Researcher: The target is glutaredoxin arsenate reductase: MSKTKVAFICVHNSCRSQIAEALGKHLAGDKFDFYSAGTEAIPQMNQDAVRLMKELYSIDMEQTQHSKLLKDIPPVDVVVTMGCNVNCPYLPCKHREDWGLEDPTGKSDEEFKNIIKKIEEQILHLK

The starting nanobody, numbered sequentially along its chain, is: EVQLVESGGGLVQAGGSLRLSCAASGFTVSDYPMGWYRQAPGKQRVVVASILLSGRTLYPDSVKGRFTISRDNAKNTVYLQMNSLKPEDTAVYYCAKADFLSPDSAHWGQGTQVTVSS

Predicted complex (target, then binder):
């Protein structure tokens, strides 16, 4: 039986969507295949996100993941938007939802950890 | 210098209960996902409880409903409440930071022996 494919989408695929891909793979990878992508040109991944995921979960996102564009991921069943400022273009999918996460870029480690906690909760509620 | 010290193990009759403790130093337990693991003789170490950064808990089906992980941040301590114990729960129990990528963690302590007699 093939796993449900889920894509996490934000503008640059550098922070929230990368964290969500990493946590999804480790918390729910038995039920889902996870991907992430951005709608615009891809910068370096957010270095606070890389550091915190390594510290908290021993996940080195720079070794396992990279910023991608929408065209670089396969068709998926579920699209999850991270709370982007810009409407993400339509992707064909069976289900869409938005997690409405604040952008933690440039904010404290505690604010970053709060976003990570919200991502944990949302991943564990995925159907 | 990170240390994790497990305690609370012992000999208990089937159907009984034990509460394991994991005293942590060198880091704050509430800042990390944490887990309890067990290793029976001749078998691989396996996870039996996890508490995530958010506080959500995860359990394999073999112990779900019988085991409860919790933490006490004031004491910097993680607990495993084990109820309705069975002989197959006999093992050495370890706590650790939950490490999803490194099954060979170098930060294992001595563990605490739990023996369940029939």
């Amino acid at each position: 039986m093939s796993k449900t494919k889920v894509a996490f989408i934000c503008v640059h695929n550098s922070c929230r969507s990368q964290i969500a891909e990493a946590l999804g793979k480790h918390l729910a990878g038995d039920k889902f295949d996870f991907y992430s992508a951005g709608t615009e040109a891809i910068p370096q991944m957010n270095q606070d996100a890389v550091r915190l995921m390594k510290e908290l979960y021993s996940i080195d996102m720079e070794q396992t993941q990279h910023s991608k564009l929408l065209k670089d991921i396969p068709p998926v069943d579920v699209v999850v938007t991270m709370g982007c400022n810009v409407n993400c273009p339509y992707l064909p999918c069976k289900h869409r939802e938005d997690w409405g996460l604040e952008d933690p870029t440039g904010k404290s480690d505690e604010e970053f950890k709060n976003i990570i906690k919200k991502i944990e909760e949302q991943i564990l509620h995925l159907k | 210098e990170v240390q994790l010290v497990e305690s609370g193990g012992g000999l208990v009759q089937a159907g009984g209960s034990l509460r394991l403790s994991c005293a942590a130093s060198g880091f704050t337990v509430s800042d990390y996902p944490m887990g309890w693991y067990r290793q029976a003789p001749g078998k691989q170490r396996v996870v039996v409880a996890s508490i995530l950064l958010s506080g959500r808990t995860l359990y394999p089906d073999s112990v779900k409903g019988r085991f409860t992980i919790s933490r006490d941040n004031a004491k910097n301590t993680v607990y495993l409440q084990m109820n309705s114990l069975k002989p197959e729960d006999t093992a050495v129990y370890y706590c650790a930071k939950a490490d999803f990528l490194s099954p060979d963690s170098a930060h294992w302590g001595q563990g605490t022996q739990v023996t369940v007699s029939s």

Modeller: All the structures and binding changes here are computational predictions, not experimental observations.

Researcher: What does L53→V, in the binder's CDR2, do?

Modeller: Predicted binding is much weaker than for the starting design, our reference. L53 rests against target L56 and K117, and a backbone hydrogen bond links it to E120. The mutant cannot be placed confidently, so its contacts are unknown, but valine may be too short to fill that space.

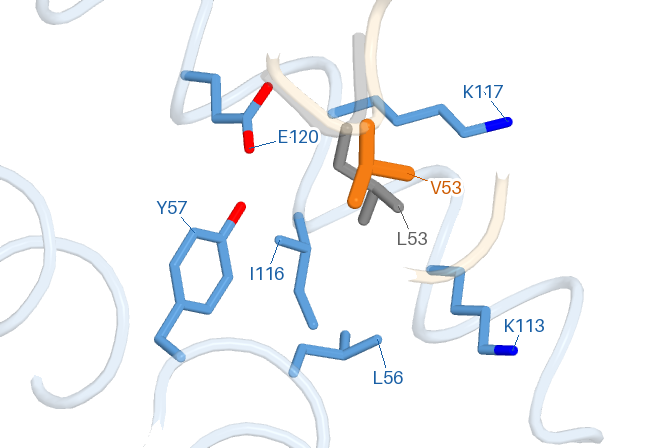
L53→V is overlaid on the reference pose near target L56, K117 and E120, with the old side chain gray, the new one orange and target residues blue. Each close-up shows one of several predicted models, with close polar atoms joined by dashes; a bond that most other predictions lack is treated as absent in the text.

Researcher: And D99→W, in CDR3?

Modeller: Predicted binding is essentially unchanged, so the reference stays. Aspartate only grazes target Y57 and S58, whereas tryptophan packs against both. Binder L53 also gains target K113, while binder L101 loses target I59. These gains and losses may cancel.

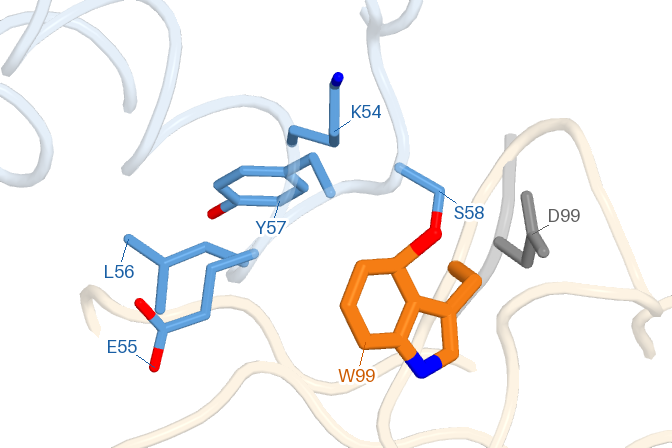
D99→W is shown beside target Y57 and S58.

Researcher: How does L53→Y fare?

Modeller: Predicted affinity falls sharply. No reliable binding arrangement emerges to show what becomes of leucine's contacts with target L56 and K117. With both a smaller and a larger side chain disfavored, the fit here probably depends on shape.

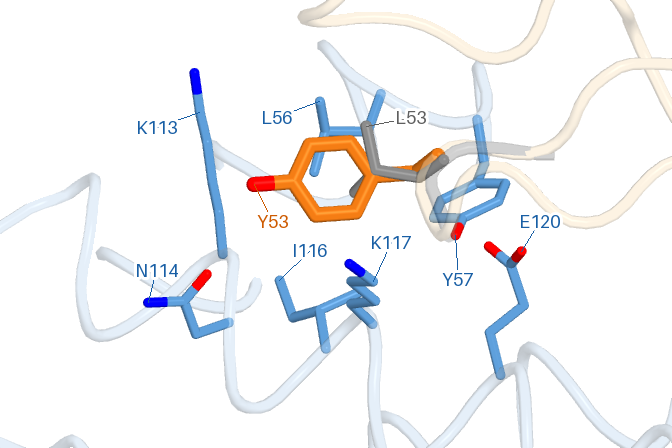
L53→Y appears among target L56, Y57, K113, K117 and E120.

Researcher: What about D31→F, in CDR1?

Modeller: The predicted effect is strongly negative. D31 has only marginal contact with target L56 and K113, and the mutant's position on the target is uncertain. A negative charge near that lysine could be useful, but such slight contacts do not explain so large a loss.

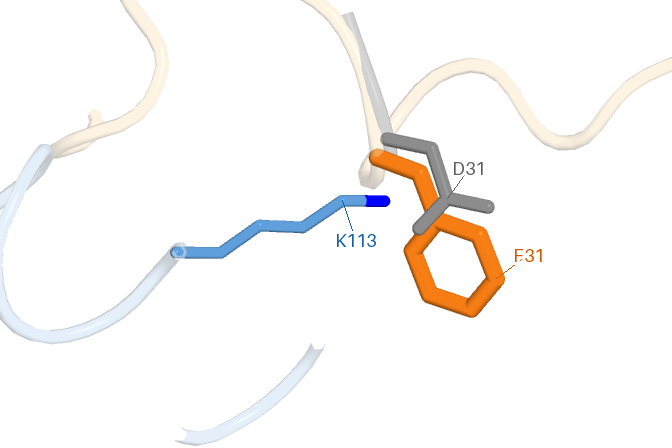
D31→F is drawn with target K113.

Researcher: What happens with L52→D, in CDR2?

Modeller: Predicted binding is greatly reduced. L52 lies against target L27 and E120, and the mutant has no dependable pose. Aspartate would remove a nonpolar partner for target L27 and bring a negative charge toward E120, either of which could account for the result.

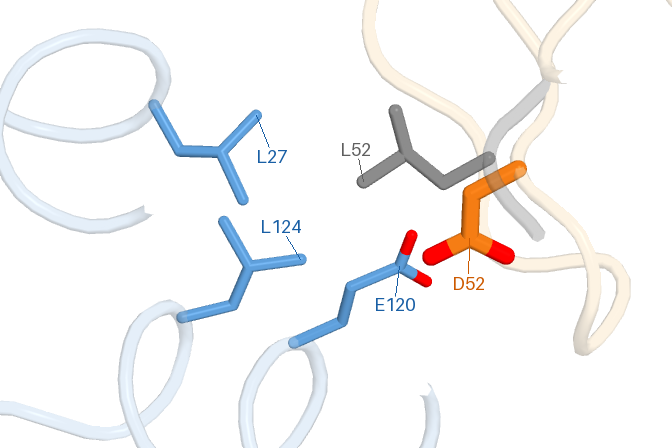
L52→D is superimposed on the reference pose beside target L27, E120 and L124.

Researcher: How does L53→W compare with the reference?

Modeller: Its predicted binding is far weaker. The complex is too uncertain to read contacts from. As with tyrosine, a broad, rigid ring probably fits poorly where leucine meets target L56 and K117.

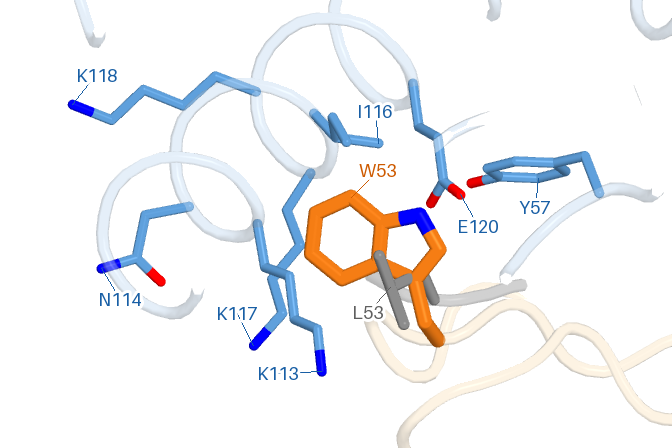
L53→W is laid onto the reference pose near target Y57, K113, K117 and E120.

Researcher: And the binder's L58→F?

Modeller: Predicted affinity falls steeply. This CDR2 leucine packs against target L124, but the phenylalanine mutant has no trustworthy placement. Both side chains are hydrophobic, which suggests that the ring's size or shape is the difficulty.

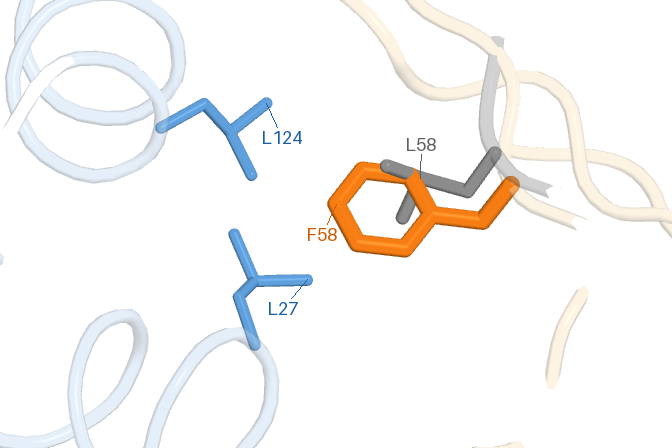
L58→F is shown with target L27 and L124.

Researcher: What does A98→G do in CDR3?

Modeller: Predicted binding is improved, and this mutant becomes the reference. Alanine and glycine both merely brush target L56, so the contact changes lie elsewhere. Binder L53 gains a backbone hydrogen bond to target Y57 and packing against K113, while binder L101 loses target I59. Glycine allows more backbone conformations, which may let the loops settle better against the target.

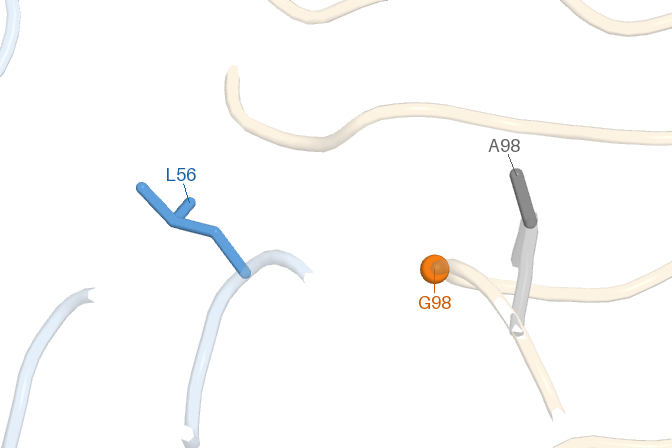
A98→G appears next to target L56.

Researcher: With G98 carried forward, what about S54→H in CDR2?

Modeller: Predicted binding is much weaker. S54 nestles against target K117, E120 and E121, hydrogen bonding to E120 through both backbone and side chain. The mutant cannot be positioned with confidence. Histidine may be too bulky to reproduce the bond made by serine's small hydroxyl.

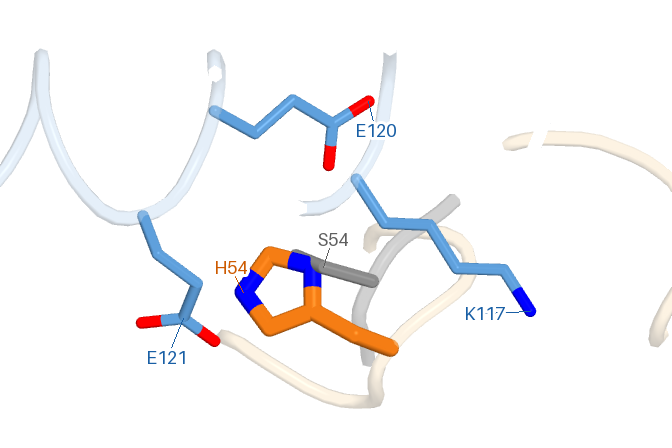
S54→H is overlaid on the reference pose by target K117, E120 and E121.

Researcher: What comes of D99→L?

Modeller: Predicted affinity rises substantially, making A98→G/D99→L the reference. Both the old aspartate and the new leucine pack against target Y57, and neighboring binder F100 now also reaches target I59. Leucine plausibly offers the tyrosine ring a better nonpolar surface and avoids the cost of partly burying a charge.

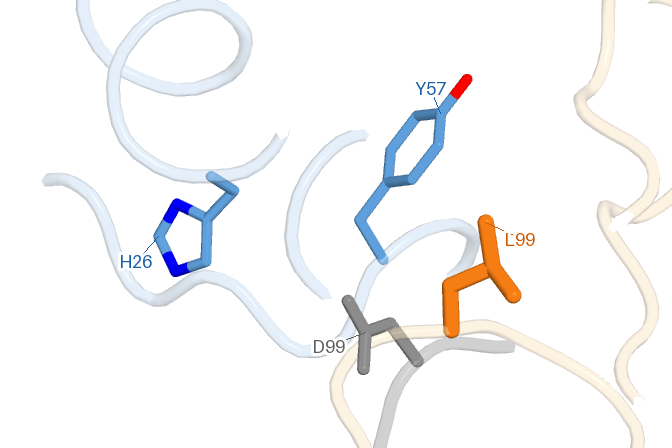
D99→L is drawn with target H26 and Y57.

Researcher: What does L53→W do on this background?

Modeller: The predicted effect is strongly negative again. Leucine here contacts target L56, K113, I116 and K117. Tryptophan adds packing and a hydrogen bond with target Y57, but gives up I116 and the backbone bond to E120. Other binder residues suffer too: Y32 loses its hydrogen bond to target E55, L52 its contact with target L27, and S54 its backbone bond to target E120. The large ring seems to displace its surroundings.

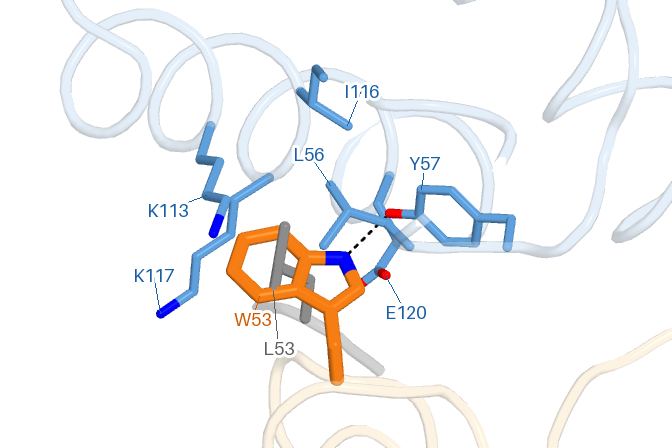
L53→W is shown among target L56, Y57, K113, I116, K117 and E120.

Researcher: And L99→W?

Modeller: Predicted binding is markedly reduced. Leucine's packing against target Y57 gives way to glancing contact with L56 and S58. Binder L101 gains target H26, but binder L53 loses its backbone bond to target E120. Tryptophan is also no better than aspartate in the starting design, so leucine's advantage probably involves fit as well as hydrophobicity.

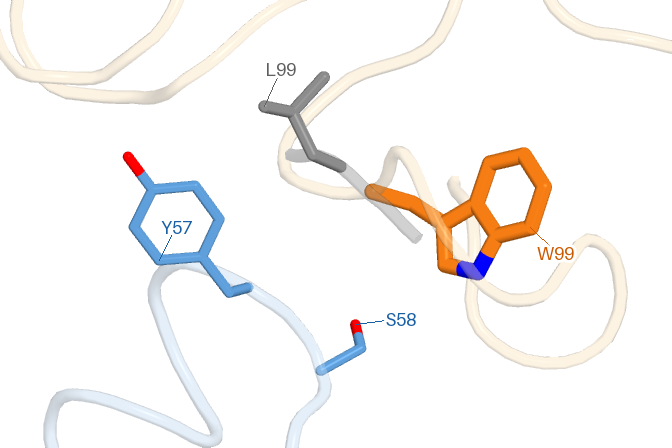
L99→W appears beside target Y57 and S58.

Researcher: How does Y32→K, in CDR1, turn out?

Modeller: Predicted affinity falls a long way. Y32 hydrogen bonds to target E55 and leans on E55 and L56. Lysine keeps none of this and, rather than pairing with the glutamate, sits near target K113, where the positive charges likely repel. Binder L53, S54 and R56 also lose packing against target K113, E120 and E121, respectively.

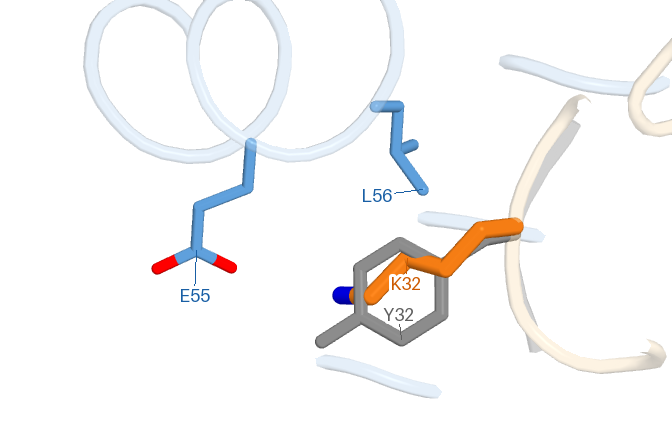
Y32→K is drawn with target E55 and L56.

Researcher: What is the effect of S54→Y?

Modeller: Predicted binding is far weaker. Tyrosine retains contact with target K117 and E121 and the backbone bond to E120, but loses the side-chain bond and packing there. Binder L52 gains target L124, while binder L53 loses target K113 and I116, and binder R56 stops packing against target E121. Together with the histidine result, this suggests that a ring crowds a spot suited to a small hydrogen-bond donor.

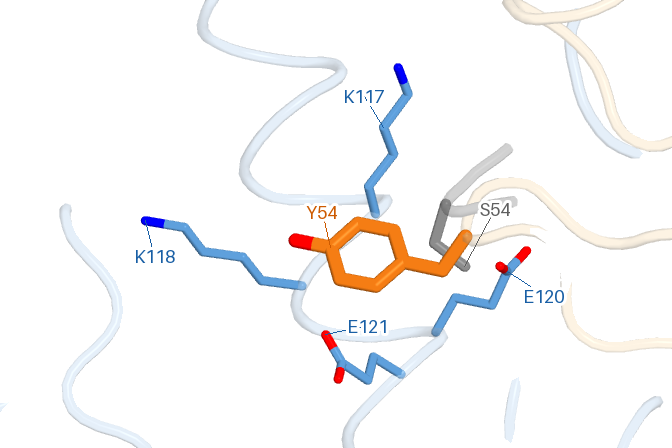
S54→Y is shown near target K117, E120 and E121.

Researcher: What about F100→L, in CDR3?

Modeller: The predicted effect is large and negative. Phenylalanine spans target H26, L27, Y57 and I59, whereas leucine keeps only H26. The flat aromatic ring apparently covers this largely nonpolar patch in a way the smaller, branched side chain cannot.

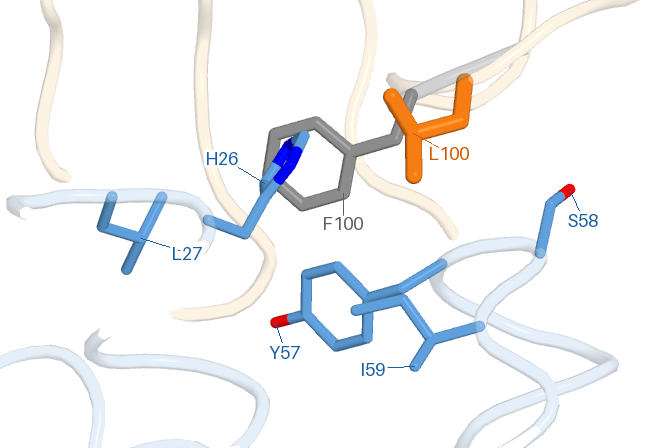
F100→L appears with target H26, L27, Y57 and I59.

Researcher: And F100→T?

Modeller: Predicted binding is reduced, though less than with leucine. Threonine loses the ring's packing and only skims target S58. A new backbone hydrogen bond between binder D31 and target K113 may partly compensate, but the contacts at position 100 alone do not explain why threonine costs less.

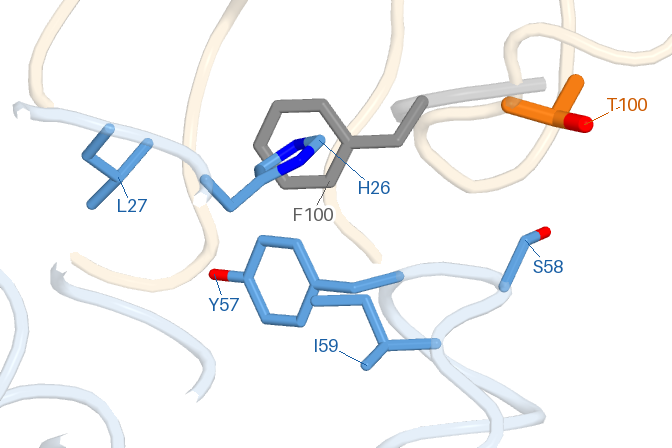
F100→T is drawn among target H26, L27, Y57, S58 and I59.

Researcher: How does R56→Y fare in CDR2?

Modeller: Predicted affinity stays about level, and the reference keeps arginine. R56 forms a salt bridge with target E121 and packs against E121 and L124. Tyrosine gives up the charge pair but keeps the packing and extends it to target H125. The added surface may make up for the lost salt bridge.

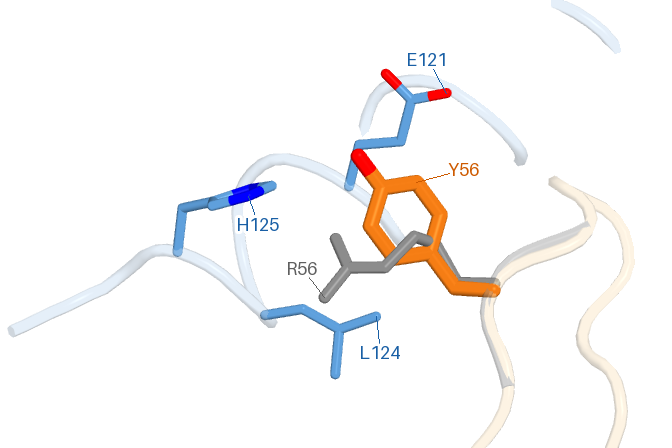
R56→Y is shown beside target E121, L124 and H125.

Researcher: What happens with Y32→L?

Modeller: Predicted binding is weaker. Leucine scarcely reaches target L56 and loses tyrosine's hydrogen bond and packing with E55. Binder D31 gains a backbone bond to target K113, while binder S54 loses packing against target E120. The loss is milder than with lysine, possibly because leucine brings no repelling charge.

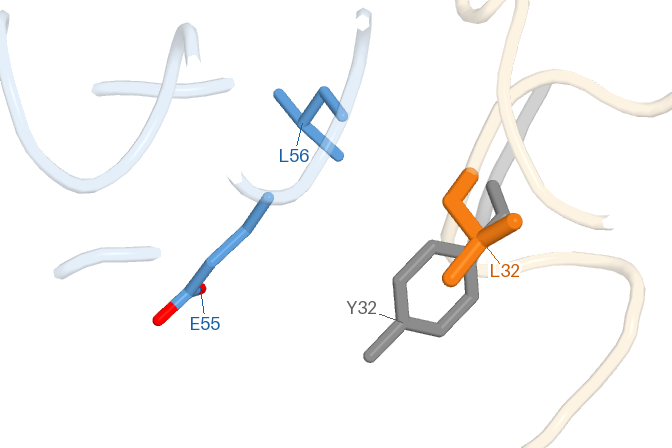
Y32→L appears next to target E55 and L56.

Researcher: Which design is best overall?

Modeller: A98→G/D99→L, whose two replacements give much stronger predicted binding than the start, with a confidently modelled interface. Its sequence is: EVQLVESGGGLVQAGGSLRLSCAASGFTVSDYPMGWYRQAPGKQRVVVASILLSGRTLYPDSVKGRFTISRDNAKNTVYLQMNSLKPEDTAVYYCAKGLFLSPDSAHWGQGTQVTVSS

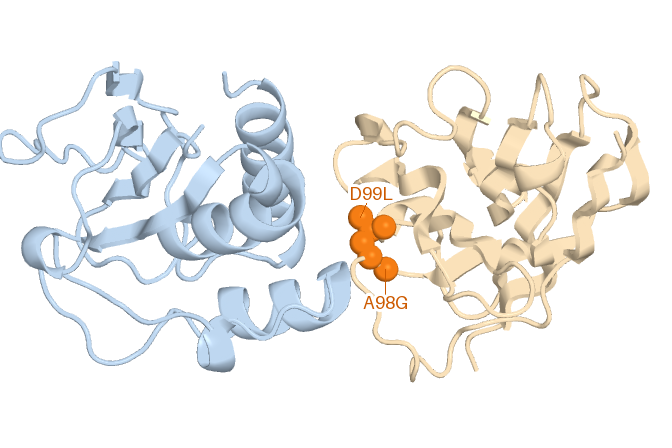
The whole final complex shows the target in pale blue and the binder in pale orange, with orange spheres marking A98→G/D99→L.

Researcher: So what does this target want from a binder?

Modeller: The predictions favor closely fitted nonpolar side chains, supported by hydrogen bonds to the target's glutamates. In CDR2, that means L52 against target L27, L53 among target L56, K113, I116 and K117, and a small S54 bonding to target E120. Binder position 56 accepts arginine or tyrosine alongside target E121 and L124. In CDR1, Y32 supplies a ring and a hydrogen bond for target E55, while P33, whose replacement is untested, lies against target L56 and Y57. In CDR3, the favored combination is glycine at 98, leucine at 99 against target Y57, and aromatic F100 across target H26, L27, Y57 and I59.

On the binder, the predictions argue against rings at 53 and 54, valine at 53, phenylalanine at 31 or 58, tryptophan in place of L99, and smaller side chains at 32 or 100. They also disfavor bringing like charges together, as with aspartate at 52 near target E120 or lysine at 32 near target K113.